The site on this target, a HemN C-terminal domain-containing protein from Vibrio, posed a problem of mixed chemistry. Nonpolar residues such as P28, M29 and I31 shared a surface with the acidic D60, D73, D77 and E80 and the basic K65 and R68, so a binder had to cover hydrophobic ground while accommodating charges of both signs. All structures and outcomes reported here came from a structural model and remain plausible but untested predictions.

Target sequence: MQSNLCLQLHSSLHMDSLTLLRYLTLQPMGICHFAEIQSSITDYLSHPIDKVLNTLQSSDCIHLKENRIALTDFGLDFVEMNNYT

Starting binder, a nanobody of 124 residues: EVQLVESGGGLVQPGGSLRLSCAASGREERINAMGWYRQAPGKGRELVAGIRLRRDTAGYADSVKGRFTISRDNAKNTLYLQMNSLRPEDTAVYYCAFFDYYRPRYGGTFEEYWGQGTLVTVSS

Backbone model:
């Protein structure tokens, strides 16, 4: 059983995390600019987008660098495990 | 460590074509994505096209869809960008990038490998 630090969260932050990660799966290489994701998904989150991003980064599900957000293979594995929920 | 060398840039007229190449060398790495970025003078670096190896799927920025094609050869050590119907706004330094975005805190690393860039100028 792998460590699930990414998703040891209460249910609403868990759902926001999946929302953000699923958006990234639709982007080329799983990479997009922060402004694009902020404008596209903020209205669909229960938590502030910065909190969701920080949670995902600290859990190694995304990588943040120079206003880019990249879905890691660990984050992609998590999305794939949860695609039938 | 991976070293990337781009080639194929140059001066071309609008409507023309160029093919960029990115040769990779160095030690074996866990690479999960490869892509082309560009940076025009006074602007930020933007994604042009990329391949995610796990799903072997190509994706493109809206501005280049239908005109550019990303591919790699069977040896998997060279990445290509075929650029057709070039426009003046495509003028930029083009960078090749290889990514290891697995999991840095649990035995992996976040590694980004960038080439030094190749200039593409589209002008009459």
């Amino acid at each position: 059983m792998q460590s699930n630090l990414c998703l040891q969260l209460h249910s609403s932050l868990h759902m926001d995390s999946l929302t953000l990660l699923r958006y990234l799966t639709l982007q080329p290489m799983g990479i997009c600019h922060f402004a694009e994701i902020q404008s596209s998904i903020t209205d669909y989150l229960s938590h502030p987008i910065d909190k969701v991003l920080n949670t995902l980064q600290s859990s190694d599900c995304i990588h943040l660098k120079e206003n880019r957000i990249a879905l890691t293979d660990f984050g992609l594995d998590f999305v794939e495990m949860n695609n039938y929920t | 460590e991976v070293q990337l060398v781009e080639s194929g840039g140059g001066l071309v007229q609008p409507g023309g074509s160029l093919r960029l190449s990115c040769a990779a060398s160095g030690r074996e790495e866990r690479i999960n994505a490869m892509g082309w970025y560009r940076q025009a003078p006074g602007k930020g670096r933007e994604l042009v096209a990329g391949i995610r190896l796990r799903r072997d799927t190509a994706g493109y920025a809206d501005s280049v869809k239908g005109r550019f094609t990303i591919s790699r050869d069977n040896a998997k050590n060279t990445l290509y960008l075929q650029m057709n119907s070039l426009r003046p706004e495509d003028t930029a330094v083009y960078y090749c990038a290889f990514f290891d975005y697995y999991r840095p805190r649990y035995g992996g690393t976040f590694e980004e490998y960038w080439g030094q860039g190749t200039l593409v100028t589209v002008s009459s």

Residues were numbered sequentially along each chain, not by an antibody scheme. All mutations were in the binder.

In the first round, R55W/Y101R/Y106V was predicted to bind worse than the starting design. In CDR2, R55 had formed a salt bridge with target E80. In CDR3, Y101 had rested against target I31, H63, A70 and T72, while Y106 only grazed target D60. The variant had no reliable pose, so the loss of a charge pair or of aromatic packing could only be suspected.

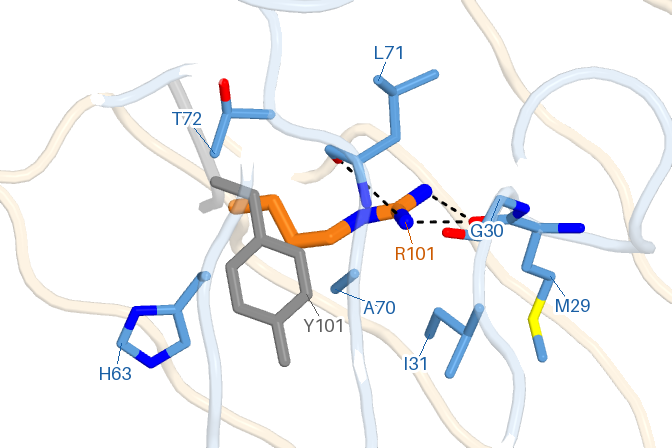
Y101R near target I31, H63, A70 and T72, with the old side chain in gray, the new one in orange and target residues in blue. Dashes in these pictures mark polar contacts in a single prediction; the text counts only contacts that most of the models share.

G108K, in CDR3, left predicted binding about the same and was not kept. Neither glycine nor lysine made steady contact with the target. Nearby rearrangements may have cancelled out: binder R54 gained a hydrogen bond to the target D73 backbone and contact with L76, while binder R55 lost its salt bridge to target E80.

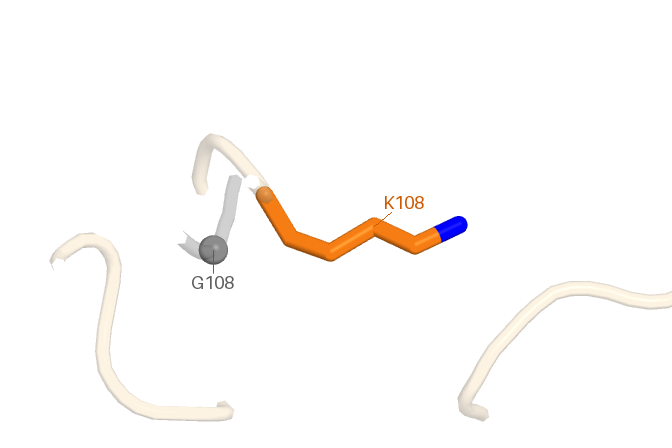
G108K, with the old binder laid onto the new pose and no target residue close enough to draw.

R52I/G108K was predicted to bind better and became the best design so far. R52, in CDR2, had hydrogen-bonded to the backbone of target M29 and L71 and paired with D73. Isoleucine instead packed against target T25, M29 and G30, and binder R54 took up a salt bridge to D73. Because G108K alone had been neutral, R52I was the likely cause. A compact hydrophobic side chain apparently suited this loop, especially with a neighbour able to satisfy the acid.

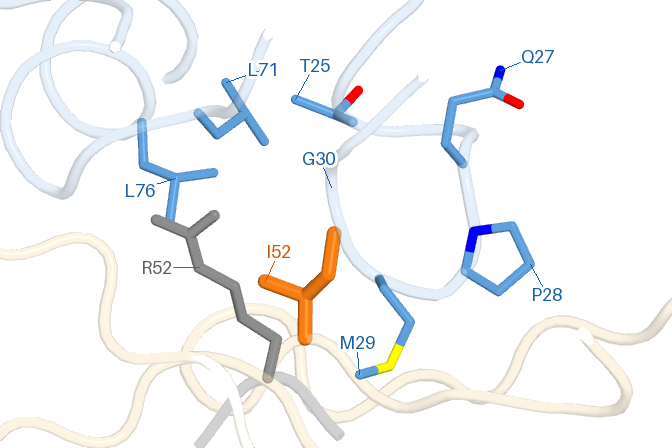
R52I beside target T25, P28, M29, G30, L71 and L76.

The model rated G50V/F110L/E112W far less likely to bind than the best design so far. G50, in CDR2, had lain at the edge of target P28 and M29. In CDR3, F110 had covered target H63, and E112 had paired with target R68. Crowding, reduced packing and the missing acid were all possible causes, which the lack of a dependable pose left unresolved.

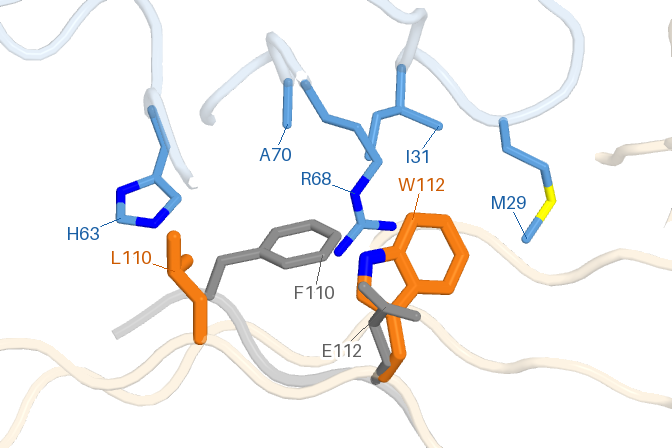
F110L and E112W near target I31, H63 and R68, with the variant laid onto the earlier design's pose.

M34K, in CDR1, improved predicted binding and was carried forward. Both side chains only brushed target M29, so direct contact did not explain the gain. Binder L47 and Y101 came against target I31, while binder Y37 left M29 and Y101 left T72, suggesting a small change in how the nanobody sat.

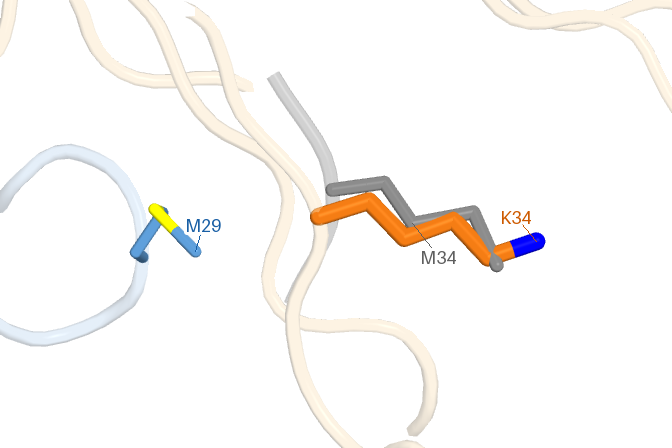
M34K beside target M29.

With G50V/T57R/R103F, the design was predicted to bind far worse, and no credible pose emerged. T57, in CDR2, had only skimmed target T25, whereas R103, in CDR3, had lain against target F74. Phenylalanine might have suited that aromatic neighbour, but it removed a positive charge near acidic residues. The recurrence of G50V raised, without proving, the possibility that valine crowded target P28 and M29.

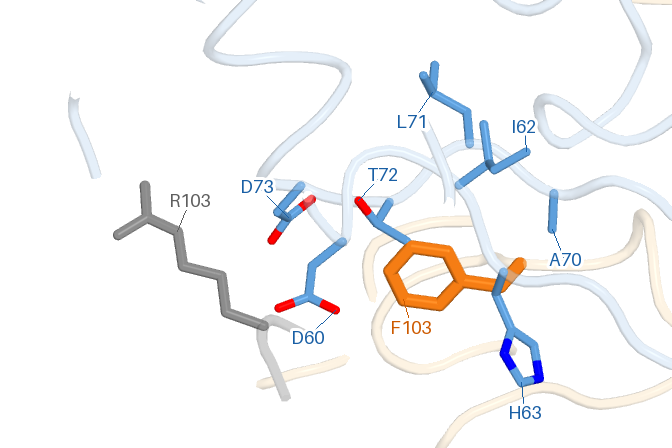
R103F near target D60, H63, T72 and D73, with the variant laid onto the earlier design's pose.

Y101S made the design less likely to bind, by the model. The tyrosine had spanned target I31, H63 and A70. Serine gave up that packing for a hydrogen bond to the target L71 backbone, and binder L47 also lost contact with I31. This single mutation suggested that covering the strand surface mattered more than adding a small polar contact.

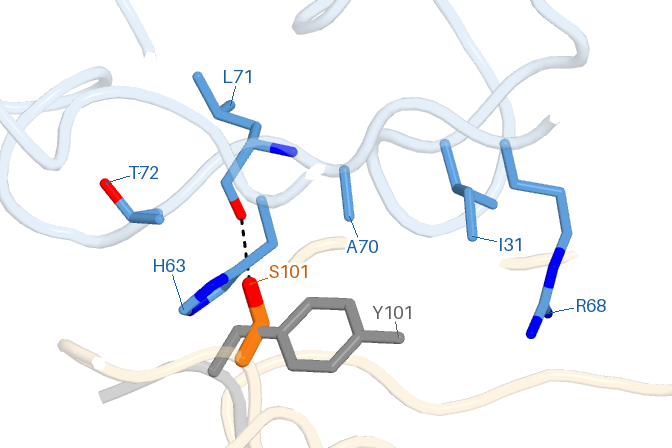
Y101S among target I31, H63, A70 and L71.

A33Y/G50F/R105Y was predicted to bind far worse and could not be placed with confidence. A33, in CDR1, had packed against target M29, with binder G50 close by, while R105, in CDR3, no longer had a steady partner. Aromatic rings at 33 and 50 plausibly overfilled the space around the target loop, although no mutation was isolated.

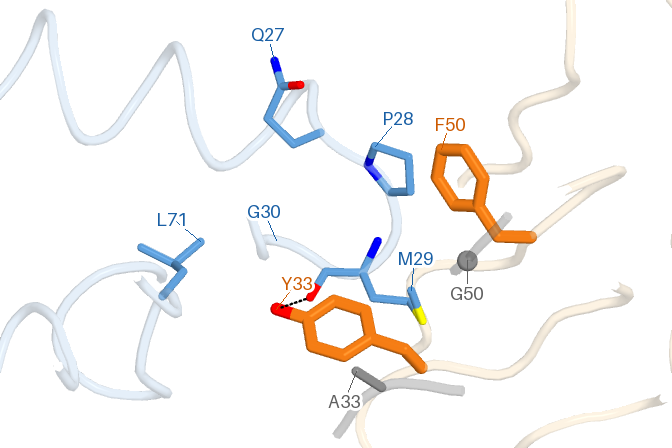
A33Y and G50F beside target Q27, P28, M29, G30 and L71.

Predicted binding also fell sharply with G35F/I51V/R55Q, which had no settled pose. G35, in CDR1, and I51, in CDR2, had made only glancing contact with target M29, while R55 had lain along target T25 and L76. Phenylalanine may have found no room at 35, and glutamine offered less reach than arginine and no charge.

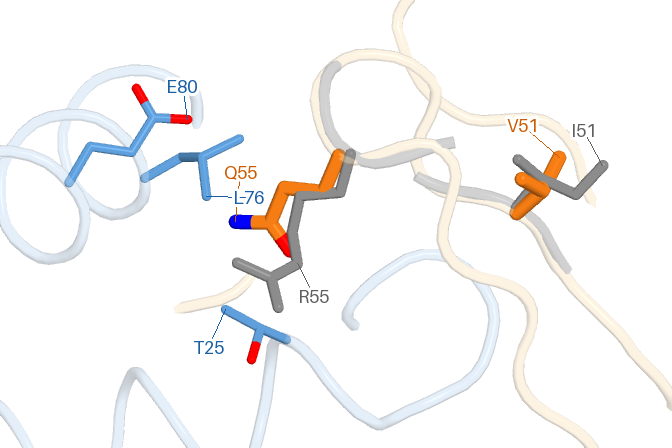
R55Q and I51V with target T25, L76 and E80, the variant laid onto the earlier design's pose.

Y101E/P104R was far less likely to bind, by the model. Glutamate touched target H63 and T72 and hydrogen-bonded to the D73 backbone, but it lost the tyrosine's packing on I31 and A70 and brought a negative charge close to D73. Salt bridges from binder R54 to target D73 and from binder E112 to target K65 disappeared. Repulsion and poorer coverage were likely contributors. Position 104, in CDR3, had no steady contact before or after, though removing proline could have loosened the loop.

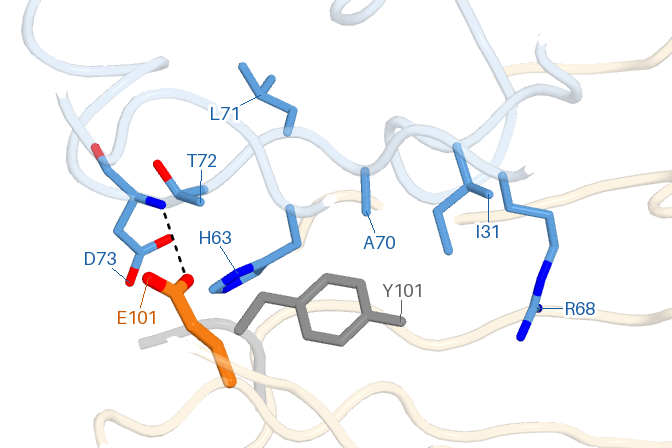
Y101E among target I31, H63, A70, T72 and D73.

For R55G/R105G, the model predicted worse binding. Glycine at 55 lost the contacts with target T25 and L76, and binder R54 lost its salt bridge to target D73. Position 105 had no steady partner in either form. The contacts pointed toward R55G, but both mutations removed positive charge and added flexibility.

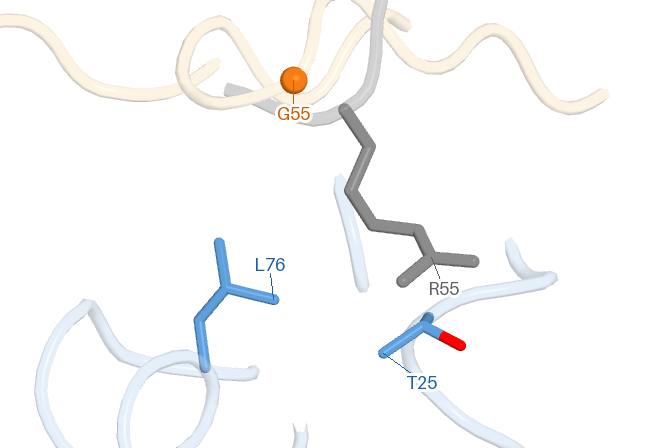
R55G beside target T25 and L76.

G35S/I51L/Y102Q was predicted to bind far worse, without a trustworthy pose. G35 and I51 had barely reached target M29, and Y102, in CDR3, had barely reached target D73. Such light contacts did not account for the drop. These residues may instead have supported the shape of the binder's loops.

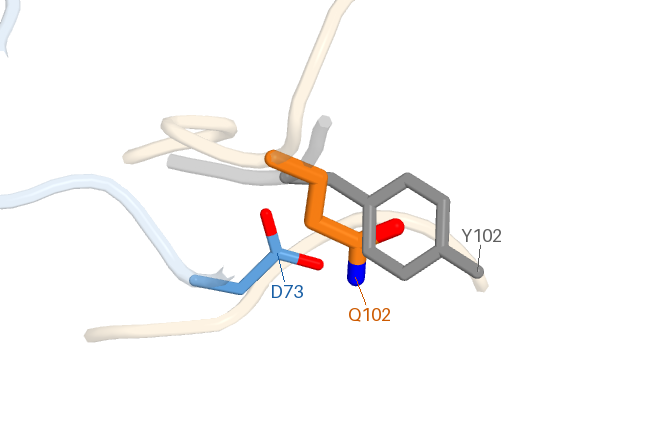
Y102Q beside target D73.

A33G lowered the predicted likelihood of binding. Alanine had packed against target M29, which glycine hardly touched, and no other contacts changed. The methyl group probably supplied a close fit. Together with the earlier variant containing A33Y, this was consistent with a space sized for a small side chain.

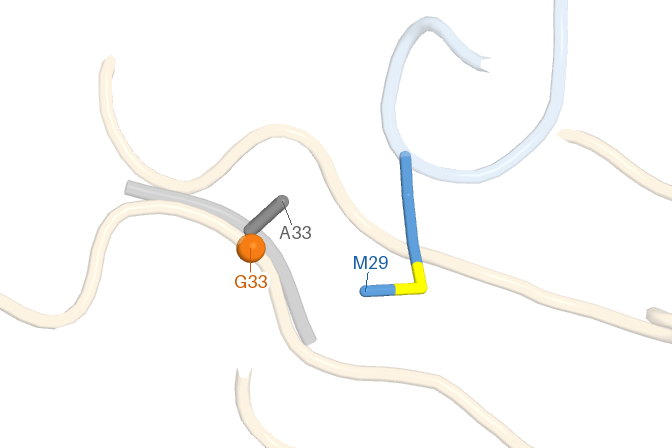
A33G beside target M29.

N32T/F99L/E112D was predicted to bind far better and became the best design so far. Threonine at 32, in CDR1, stayed marginal to target D73. In CDR3, leucine kept the phenylalanine's packing on target M29 and I31, and aspartate kept the salt bridges to target K65 and R68. The clearer change was at binder Y101, which left target I31 but gained contact with T72, a hydrogen bond to R68 and a backbone-to-backbone hydrogen bond with D73. Smaller side chains of similar chemistry may have let CDR3 settle more closely, but no single mutation could be credited.

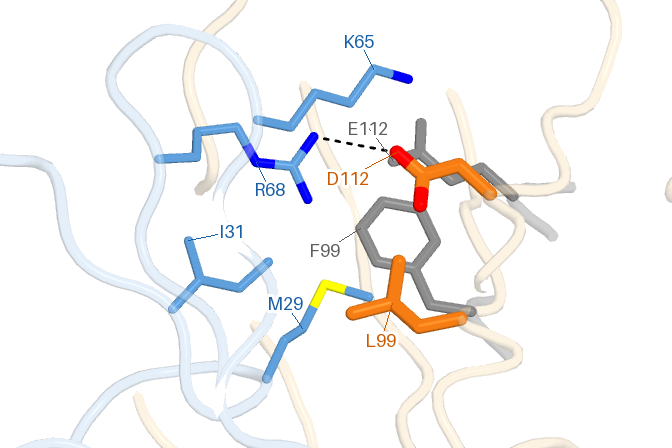
F99L and E112D with target M29, I31, K65 and R68.

By the model, L99F/Y101N/Y102W was far less likely to bind. The restored phenylalanine still covered target M29 and I31 and also reached R68, and tryptophan at 102 lay against target D73 as tyrosine had. Asparagine at 101, however, lost the tyrosine's packing and hydrogen bonds, and binder R103 lost its salt bridges to target D73 and D77. Y101N was the leading suspect, in keeping with the other replacements at that position.

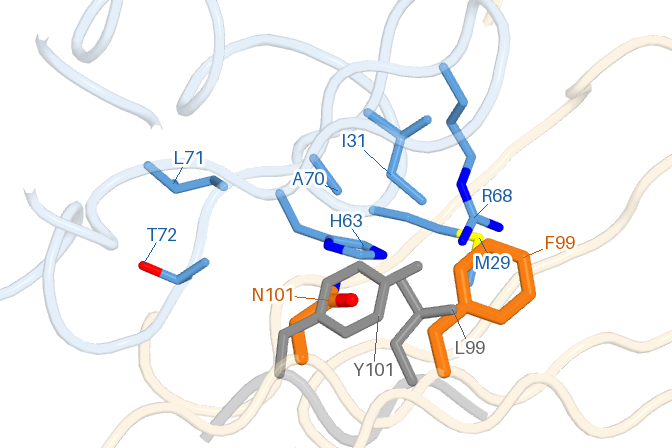
Y101N and L99F among target M29, I31, H63, R68, A70 and T72.

T109G, in CDR3, was predicted to bind far worse. The threonine had made no steady target contact, yet its replacement shifted the pose. The backbones of binder G107 and G109 hydrogen-bonded to target K65, while binder L99 left target I31 and binder Y101 lost its hold on target R68 and A70. Threonine had probably restrained the loop in a shape that supported those contacts.

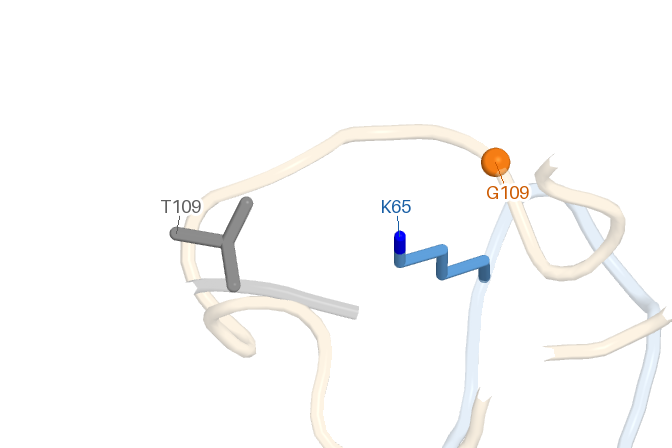
T109G near target K65, with the old binder laid onto the new pose.

The best design overall carried N32T/M34K/R52I/F99L/G108K/E112D. It had a confidently modelled interface and was predicted to bind far better than the starting nanobody.

Final sequence: EVQLVESGGGLVQPGGSLRLSCAASGREERITAKGWYRQAPGKGRELVAGIILRRDTAGYADSVKGRFTISRDNAKNTLYLQMNSLRPEDTAVYYCAFLDYYRPRYGKTFEDYWGQGTLVTVSS

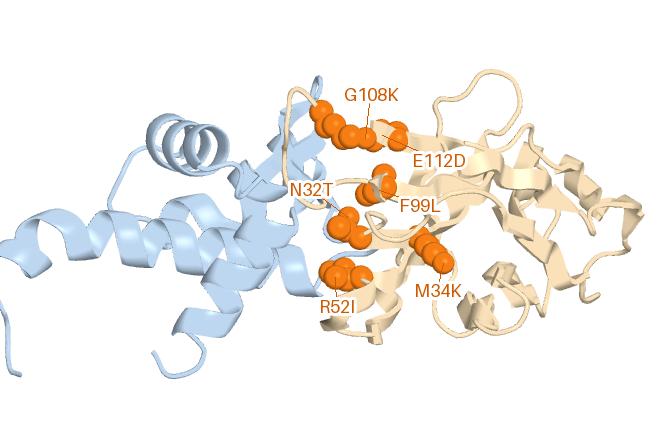
The final complex, with the target in pale blue, the binder in pale orange and side chains that differ from the start as orange spheres.

The predictions favored a close, nonpolar fit around target P28, M29 and I31, supplied by binder A33, L47, I52 and L99. They favored tyrosine at binder position 101, covering target H63, A70 and T72 and hydrogen-bonding to R68 and the D73 backbone, with binder F110 alongside. Charges were matched on both sides: binder R54 and R103 met the target's acidic helix around D73 and D77, and binder D112 paired with target K65 and R68. Binder R55 added a long side chain over target T25 and L76.

Single mutations argued against serine at binder position 101 and glycine at 33 or 109. Combined mutations argued, less conclusively, against enlarging binder G35 or G50, replacing R55, or placing an acid near target D73. Overall, the model favored compact packing, complementary charges and a CDR3 that held its shape.